# Fitting a nanobody to a bacterial STAS domain

A surface that mixes glutamates, prolines and exposed backbone poses a chemical problem: a binder must cover its nonpolar patches while compensating the polar groups that lose contact with water. Here that surface belongs to a bacterial STAS domain-containing protein, and the binder is a nanobody.

Target sequence: MTAALTWEKQGETLALNGELDRDTLLSFWNARQQQMSAVQTVDVSGLSHVDSAGLAMLVRLRGERPEAPFVLSGVSANLQMLMSLYGVEFEFSQNA

Starting nanobody: EVQLLESGGGEVQPGGSLRLSCAASGFTVSRSYMSWYRQAPGKQREWVSTISMIGRTSYAESVKGRFTISRDNAKNTLYLQMSSLRAEDTAVYYCAARSLVSSMGSIKRYWGQGTLVTVKP

Predicted complex (target, then binder):
Amino acid sequence: MTAALTWEKQGETLALNGELDRDTLLSFWNARQQQMSAVQTVDVSGLSHVDSAGLAMLVRLRGERPEAPFVLSGVSANLQMLMSLYGVEFEFSQNA
Amino acid sequence: EVQLLESGGGEVQPGGSLRLSCAASGFTVSRSYMSWYRQAPGKQREWVSTISMIGRTSYAESVKGRFTISRDNAKNTLYLQMSSLRAEDTAVYYCAARSLVSSMGSIKRYWGQGTLVTVKP
């Protein structure tokens, strides 16, 4: 059974849900031009799994919008560890 | 109260240099995306450069290699070092901040009043 990646856009927030990895990322990558329009925050709290290919996708998405890069919200401890392992830094949204 | 106050604009000959400053109050520049925009007469405001919270810089293609964005966290001030200035760089330059706010991850955007840069022919 193939795991799925889904997404939902609410205002300026894009929520990613499910698994983001080498086997699931292509559907979002192909849709990214429309789905990333006006996005300020990518909410990753719904991701159950991210691999290095998924992390690379997030880095590429940020780099496509150099004037107004998005921030991440809902970053899990496992995703933070993956970011540290590969030397990747993201700006995170903070609670008030 | 968030305030952004630009300074350093003026007249310069082609090939010249200027350094713009943007003094910020009411928030911390190192905890915000800080940007420069510019607007030439009769044209839409266009993005010039951004420095992220972690210090990553980016530039519009038209200014790459000539402009450098930087900040001084101790002075809470954003800078734009402009060199090799051209007539097409003539514009009002605006400082802008994107500050992350609230439990819902909202981003609020703030603008300064602008400072005029004129590159004389």

Every structure and binding effect described here is computed, not measured. Numbering runs sequentially along each chain and follows no antibody scheme. Each candidate is made from and compared with the parent, the best design so far.

## R56W

Binder Arg56, in CDR2, lies against target Arg62 despite their like charges. With tryptophan in its place, predicted affinity decreases. The candidate has no reliable docked structure, so the cause is unclear, but removing an apparent repulsion is evidently not enough.

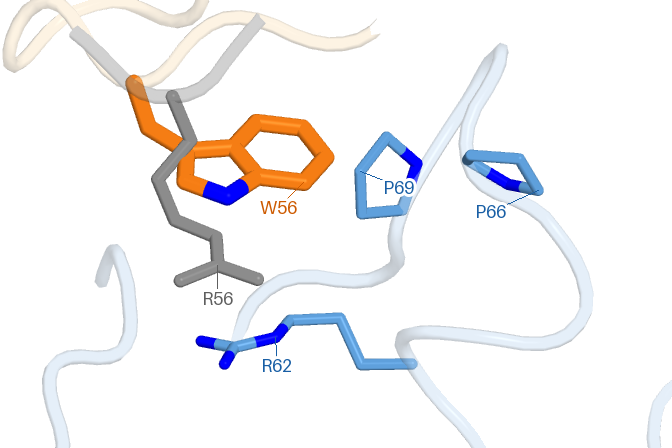
R56W, with the old side chain gray, the new one orange, and target Arg62, Pro66 and Pro69 blue. Only one of the repeated predictions is pictured each time, with dashes for its possible hydrogen bonds; only those that persist from model to model count as bonds in the text.

## T50D + S58K

In CDR2, Thr50 hydrogen-bonds to the backbone of target Glu67, while Ser58 touches target Pro66 and bonds to its backbone. The pair is disfavored by the calculation, and its placement is uncertain. Charged replacements may be poorly suited to these close backbone contacts.

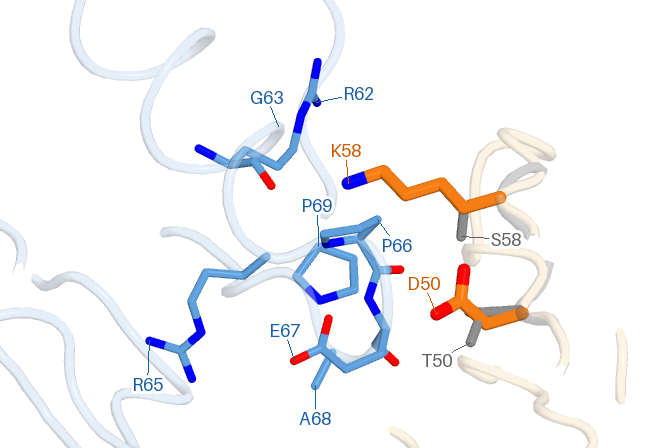
T50D + S58K laid onto the parent's pose, near target Pro66 and Glu67.

## S52Y + I54N

Ser52 hydrogen-bonds to target Glu91, and its CDR2 neighbor Ile54 rests on target Glu89 and Glu91. Computed binding goes down when both are replaced. No dependable pose emerges; tyrosine may crowd the site, or asparagine may give up useful packing.

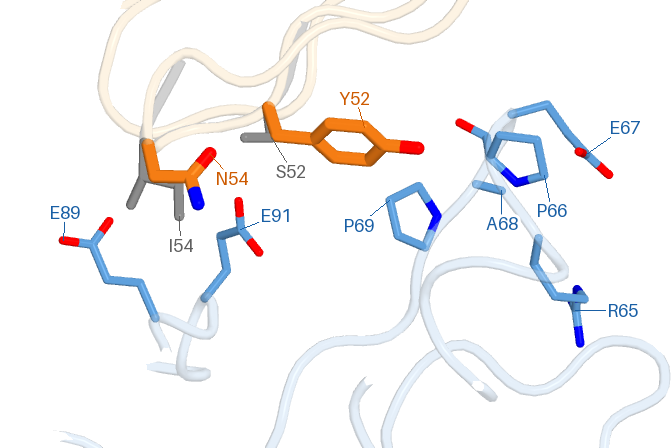
S52Y + I54N laid onto the parent's pose, near target Pro69, Glu89 and Glu91.

## I54H + R56G

These mutations replace the isoleucine against target Glu89 and Glu91 and the arginine against target Arg62. The candidate is inferior by the score. Its contacts cannot be assigned, though either change could remove support from CDR2.

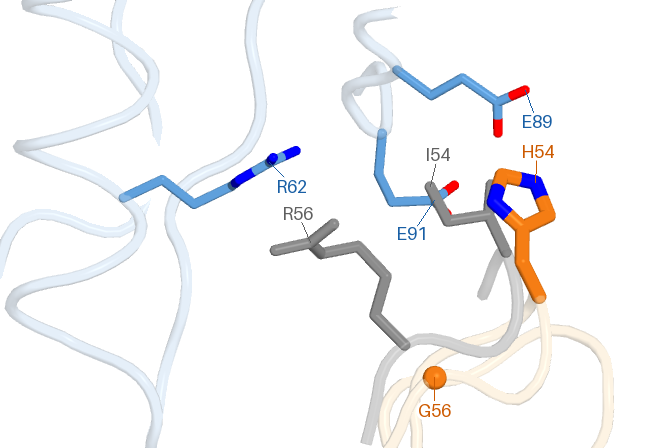
I54H + R56G beside target Arg62, Glu89 and Glu91.

## S103E

Ser103, in CDR3, has no persistent partner on the target. Glutamate here is predicted to be damaging and leaves the pose uncertain. No lost serine contact explains this, although extra negative charge may be unwelcome near an acidic surface.

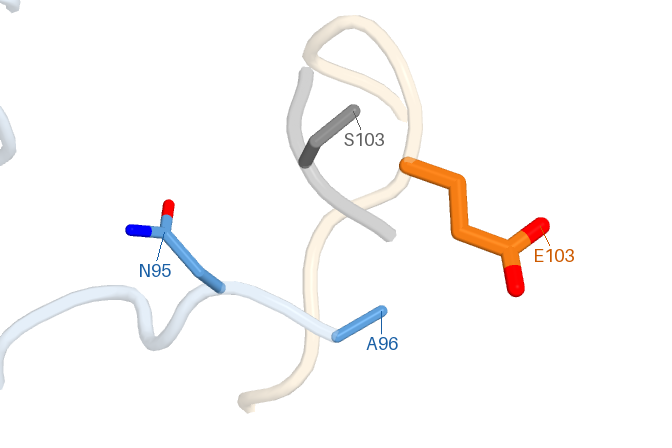
S103E laid onto the parent's pose, near target Asn95 and Ala96.

## S52K + S102I

Lysine replaces the serine bonded to target Glu91, and isoleucine replaces a CDR3 serine that grazes target Gln94. Predicted affinity decreases, and the binder cannot be placed reliably. Lysine could complement glutamate in charge yet be too long for this position; its effect is not separable from that of S102I.

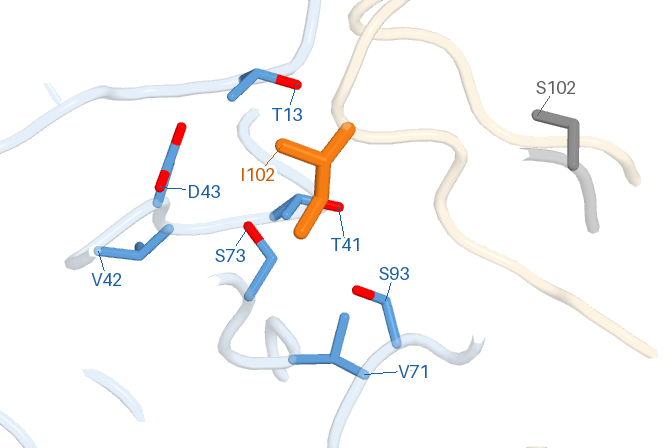
S102I laid onto the parent's pose, near target Thr41, Val71 and Ser93.

## I54N + R109N

Asparagine replaces both Ile54, which lies on target Glu89 and Glu91, and Arg109, a CDR3 residue that brushes target Gln40. The calculation disfavors the combination and yields no trustworthy complex. Ile54 has more contact to lose, making it the likelier cause.

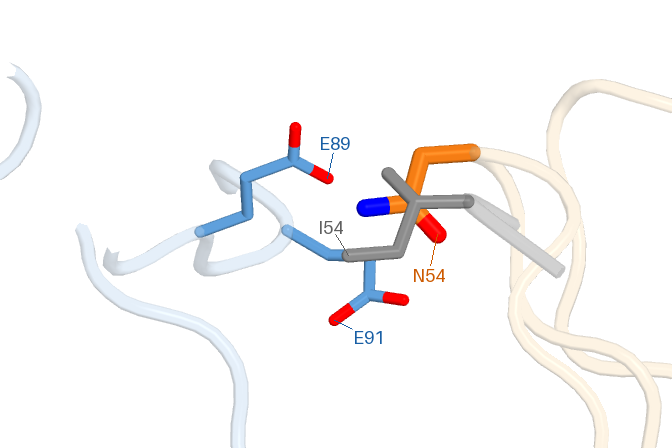
I54N beside target Glu89 and Glu91.

## R98D + S103R

In CDR3, Arg98 hydrogen-bonds to target Gln40 and touches target Ala68, whereas Ser103 makes no lasting contact. Computed binding goes down for this pair. The new geometry is unresolved, but aspartate is probably too short to reach the arginine's partners.

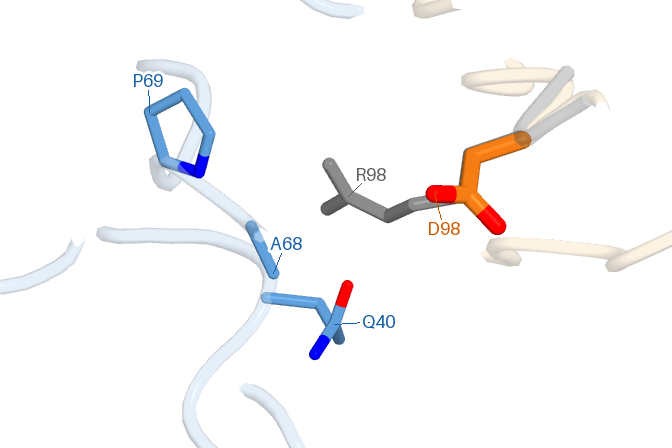
R98D laid onto the parent's pose, near target Gln40, Ala68 and Pro69.

## I54N

Binder Ile54, against target Glu89 and Glu91, now changes alone. The result is inferior by the score, with no well-defined pose. Glutamate has a nonpolar stem beneath its charged tip, and isoleucine plausibly covers such stems better than a polar amide does.

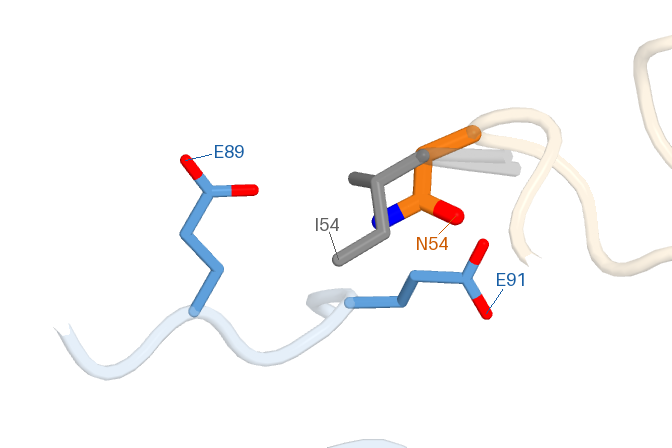
I54N with target Glu89 and Glu91.

## L100T + M104K

Both mutations fall in CDR3, where Leu100 packs against target Val71 and Met104 has no stable contact. Predicted affinity increases greatly, and this candidate becomes the parent.

Thr100 only skims target Val71 and Gln94, and Lys104 just reaches target Thr13. Elsewhere, binder Ile54 gains packing with target Phe90, while binder Tyr33 loses a hydrogen bond to the backbone of target Pro69. These modest changes do not explain so large a gain. Polar residues may suit a partly exposed loop, but neither mutation can be credited alone.

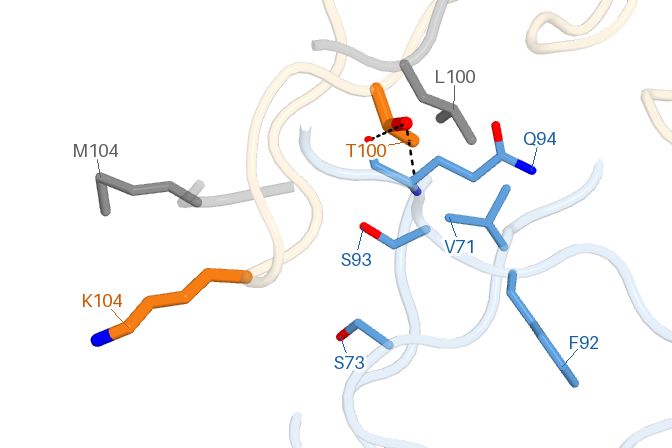
L100T + M104K near target Val71, Phe92 and Gln94.

## S52G + I107P

Glycine removes the Ser52 hydroxyl that bonds to target Glu91, and proline replaces Ile107, a CDR3 residue resting on target Gln40. Together they are predicted to be severely damaging. No credible pose remains; the missing hydrogen bond or proline's backbone restriction could be responsible.

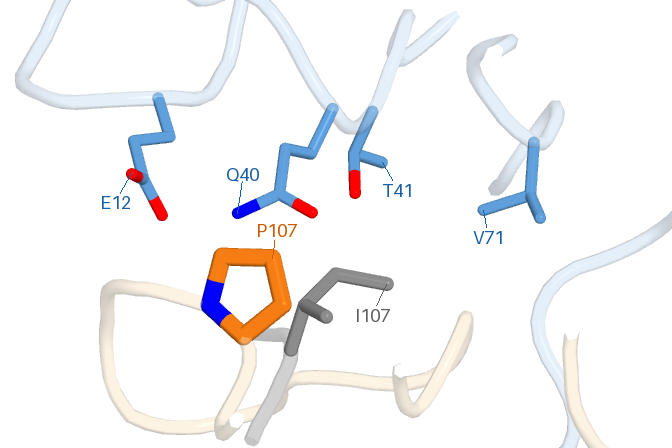
I107P laid onto the parent's pose, near target Glu12, Gln40 and Thr41.

## S35Y + R56S

Ser35, in CDR1, lightly contacts target Glu67. In this parent, binder Arg56 both touches target Arg62 and forms a salt bridge with target Glu91. Computed binding goes down sharply, and the arrangement becomes uncertain. Losing the salt bridge is one plausible cause, and crowding by tyrosine is another.

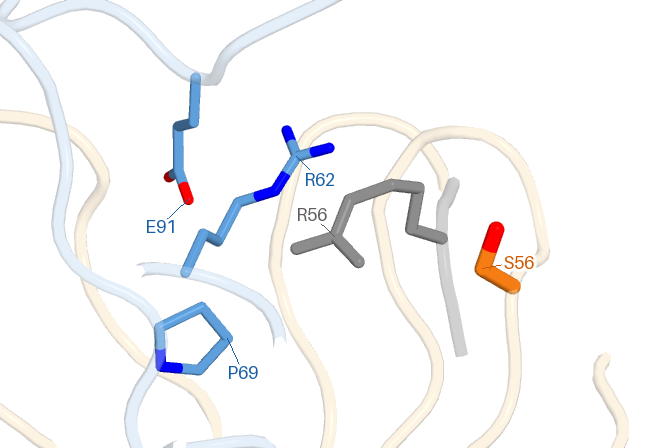
R56S near target Arg62, Pro69 and Glu91.

## I54L + K104P

Binder Ile54 now spans target Glu89, Phe90 and Glu91, while Lys104 grazes target Thr13. The candidate is far inferior by the score. Leu54 keeps the same partners, and Pro104 has no regular contact. The contacts explain little, so a distorted CDR3 or a subtler misfit of leucine may be at fault.

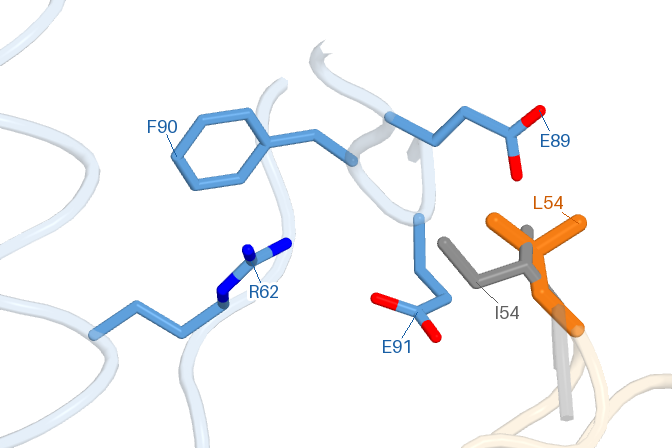
I54L beside target Glu89, Phe90 and Glu91.

## S58G + G105N

Binder Ser58 bonds to the backbone of target Pro66, and Gly105 in CDR3 brushes target Thr13 and Thr41. Predicted affinity decreases with the double mutation. Neither new residue holds a contact, which suggests a cost from losing the hydrogen bond, the close approach that glycine allows at 105, or both.

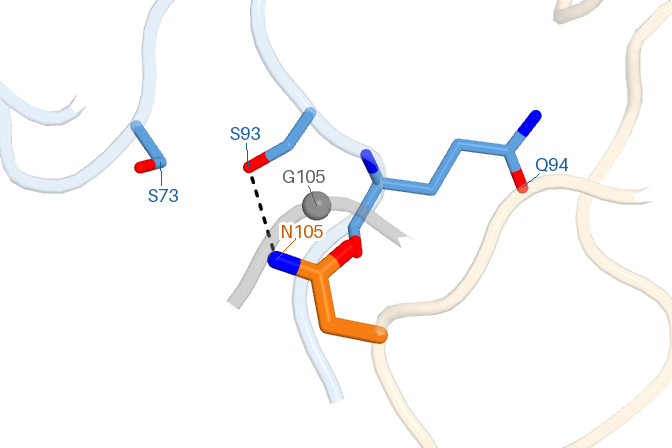
G105N, with the parent laid onto the new pose, near target Ser73, Ser93 and Gln94.

## I54V

Valine trims one carbon from the side chain that covers target Glu89, Phe90 and Glu91. The calculation strongly disfavors it. Val54 retains only Glu91, and new packing between binder Val101 and target Gln94 does not compensate. Taken with I54N, this suggests that the position needs reach as well as nonpolar character.

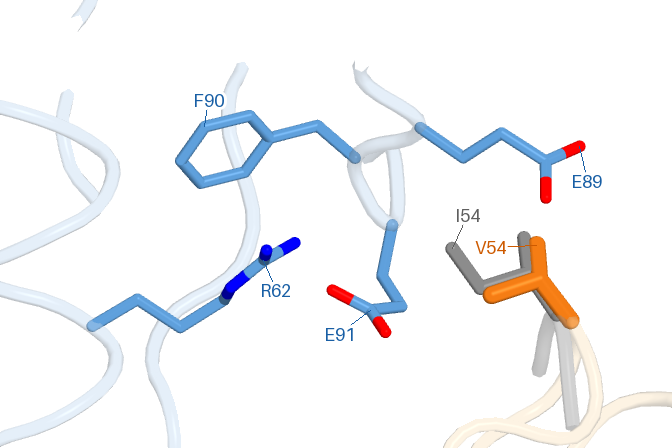
I54V beside target Glu89, Phe90 and Glu91.

## Y33F + S58N

Tyr33, in CDR1, lies on target Pro69, Val71 and Glu91 and hydrogen-bonds to Glu91 and the backbone of target Phe70. Binder Ser58 bonds to the backbone of target Pro66. Computed binding goes up, and both mutations are carried forward.

Phe33 keeps the ring's packing without the hydrogen bonds, while Asn58 keeps the backbone bond and adds packing against Pro66. The tyrosine hydroxyl may not repay the cost of leaving water, or asparagine may supply the gain; this pair cannot distinguish the two.

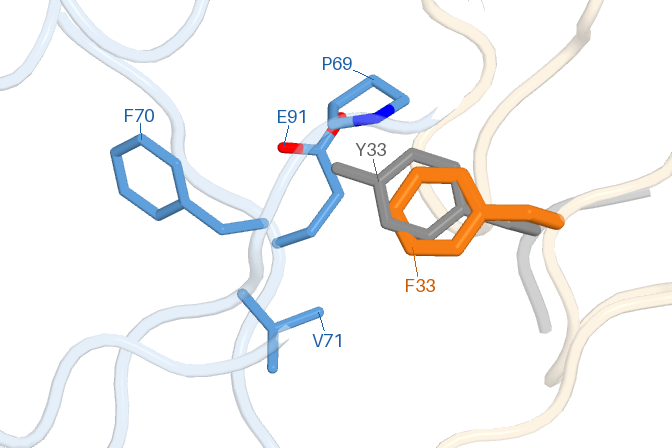
Y33F among target Pro69, Phe70, Val71 and Glu91.

## N58Y

Binder Asn58 touches target Pro66 and bonds to its backbone. Tyrosine here is predicted to be highly damaging. The ring contacts target Pro66 and Pro69, but the hydrogen bond disappears. Binder Arg31 also loses its bond to target Gln94, and binder Tyr37 its bond and packing with target Glu67. The bulkier side chain may shift the whole nanobody.

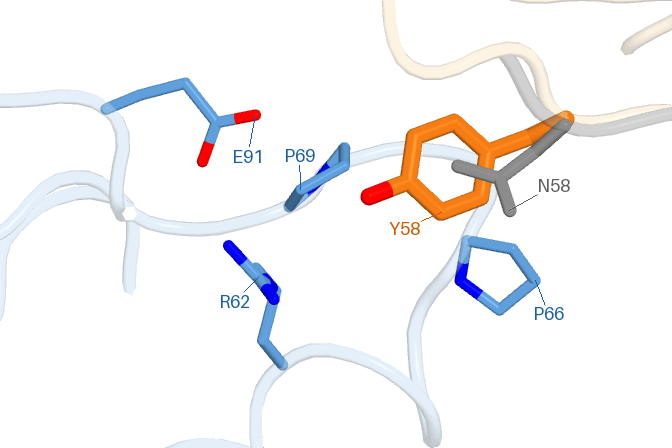
N58Y near target Arg62, Pro66 and Pro69.

## I107H

Histidine replaces the CDR3 isoleucine that rests on target Gln40. This candidate is superior by the score and becomes the parent. His107 keeps the packing and adds a hydrogen bond from its own backbone to Gln40, while binder Ser106 gains one to target Glu12. Binder Tyr37 loses its contacts with target Glu67, and binder Thr50 its bond to that residue's backbone. A better-seated CDR3 appears to outweigh these losses.

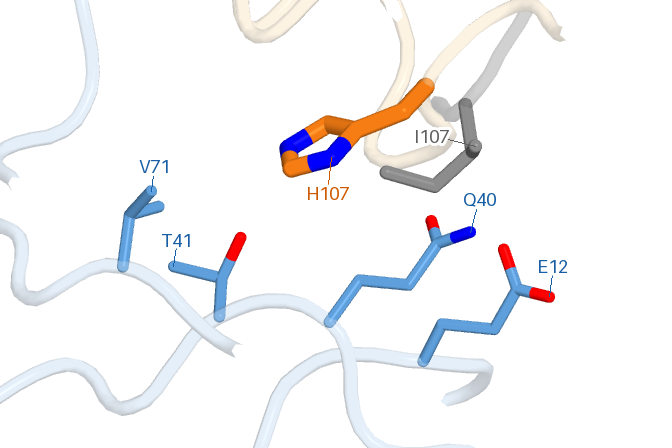
I107H near target Glu12, Gln40 and Thr41.

## The resulting design

The best design overall carries Y33F + S58N + L100T + M104K + I107H. Its predicted affinity is far above that of the start, and its interface is modelled with confidence.

Final sequence: EVQLLESGGGEVQPGGSLRLSCAASGFTVSRSFMSWYRQAPGKQREWVSTISMIGRTNYAESVKGRFTISRDNAKNTLYLQMSSLRAEDTAVYYCAARSTVSSKGSHKRYWGQGTLVTVKP

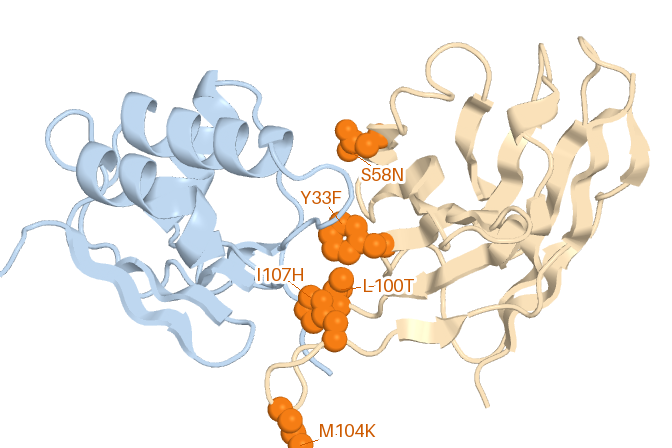
The final complex, with the target pale blue, the binder pale orange, and side chains that differ from the start as orange spheres.

## What this target asks of a binder

The predictions favor an interface built around target Glu91. Binder Ser52 hydrogen-bonds to it, Arg56 forms a salt bridge, and Phe33, Met53 and Ile54 pack around it. Position 52 appears to need a small hydroxyl side chain, and 54 the reach of isoleucine across target Glu89 and Phe90. Arginine is preferred at 56 despite nearby target Arg62. At 33, an aromatic ring covers target Pro69 and Val71 without needing a hydroxyl.

On one flank, binder Trp47 and a compact polar residue at 58 meet target Pro66. On the other, binder Arg98 and His107 engage target Gln40, and binder Ser106 bonds to target Glu12. Threonine at 100 and lysine at 104 are favored as a pair over the original nonpolar residues.

Single mutations argue against a shorter or polar residue at 54, bulky aromatics at 56 and 58, and glutamate at 103. Prolines in CDR3 and replacements of Ser52 or Arg98 are also disfavored, although that evidence comes only from paired mutations.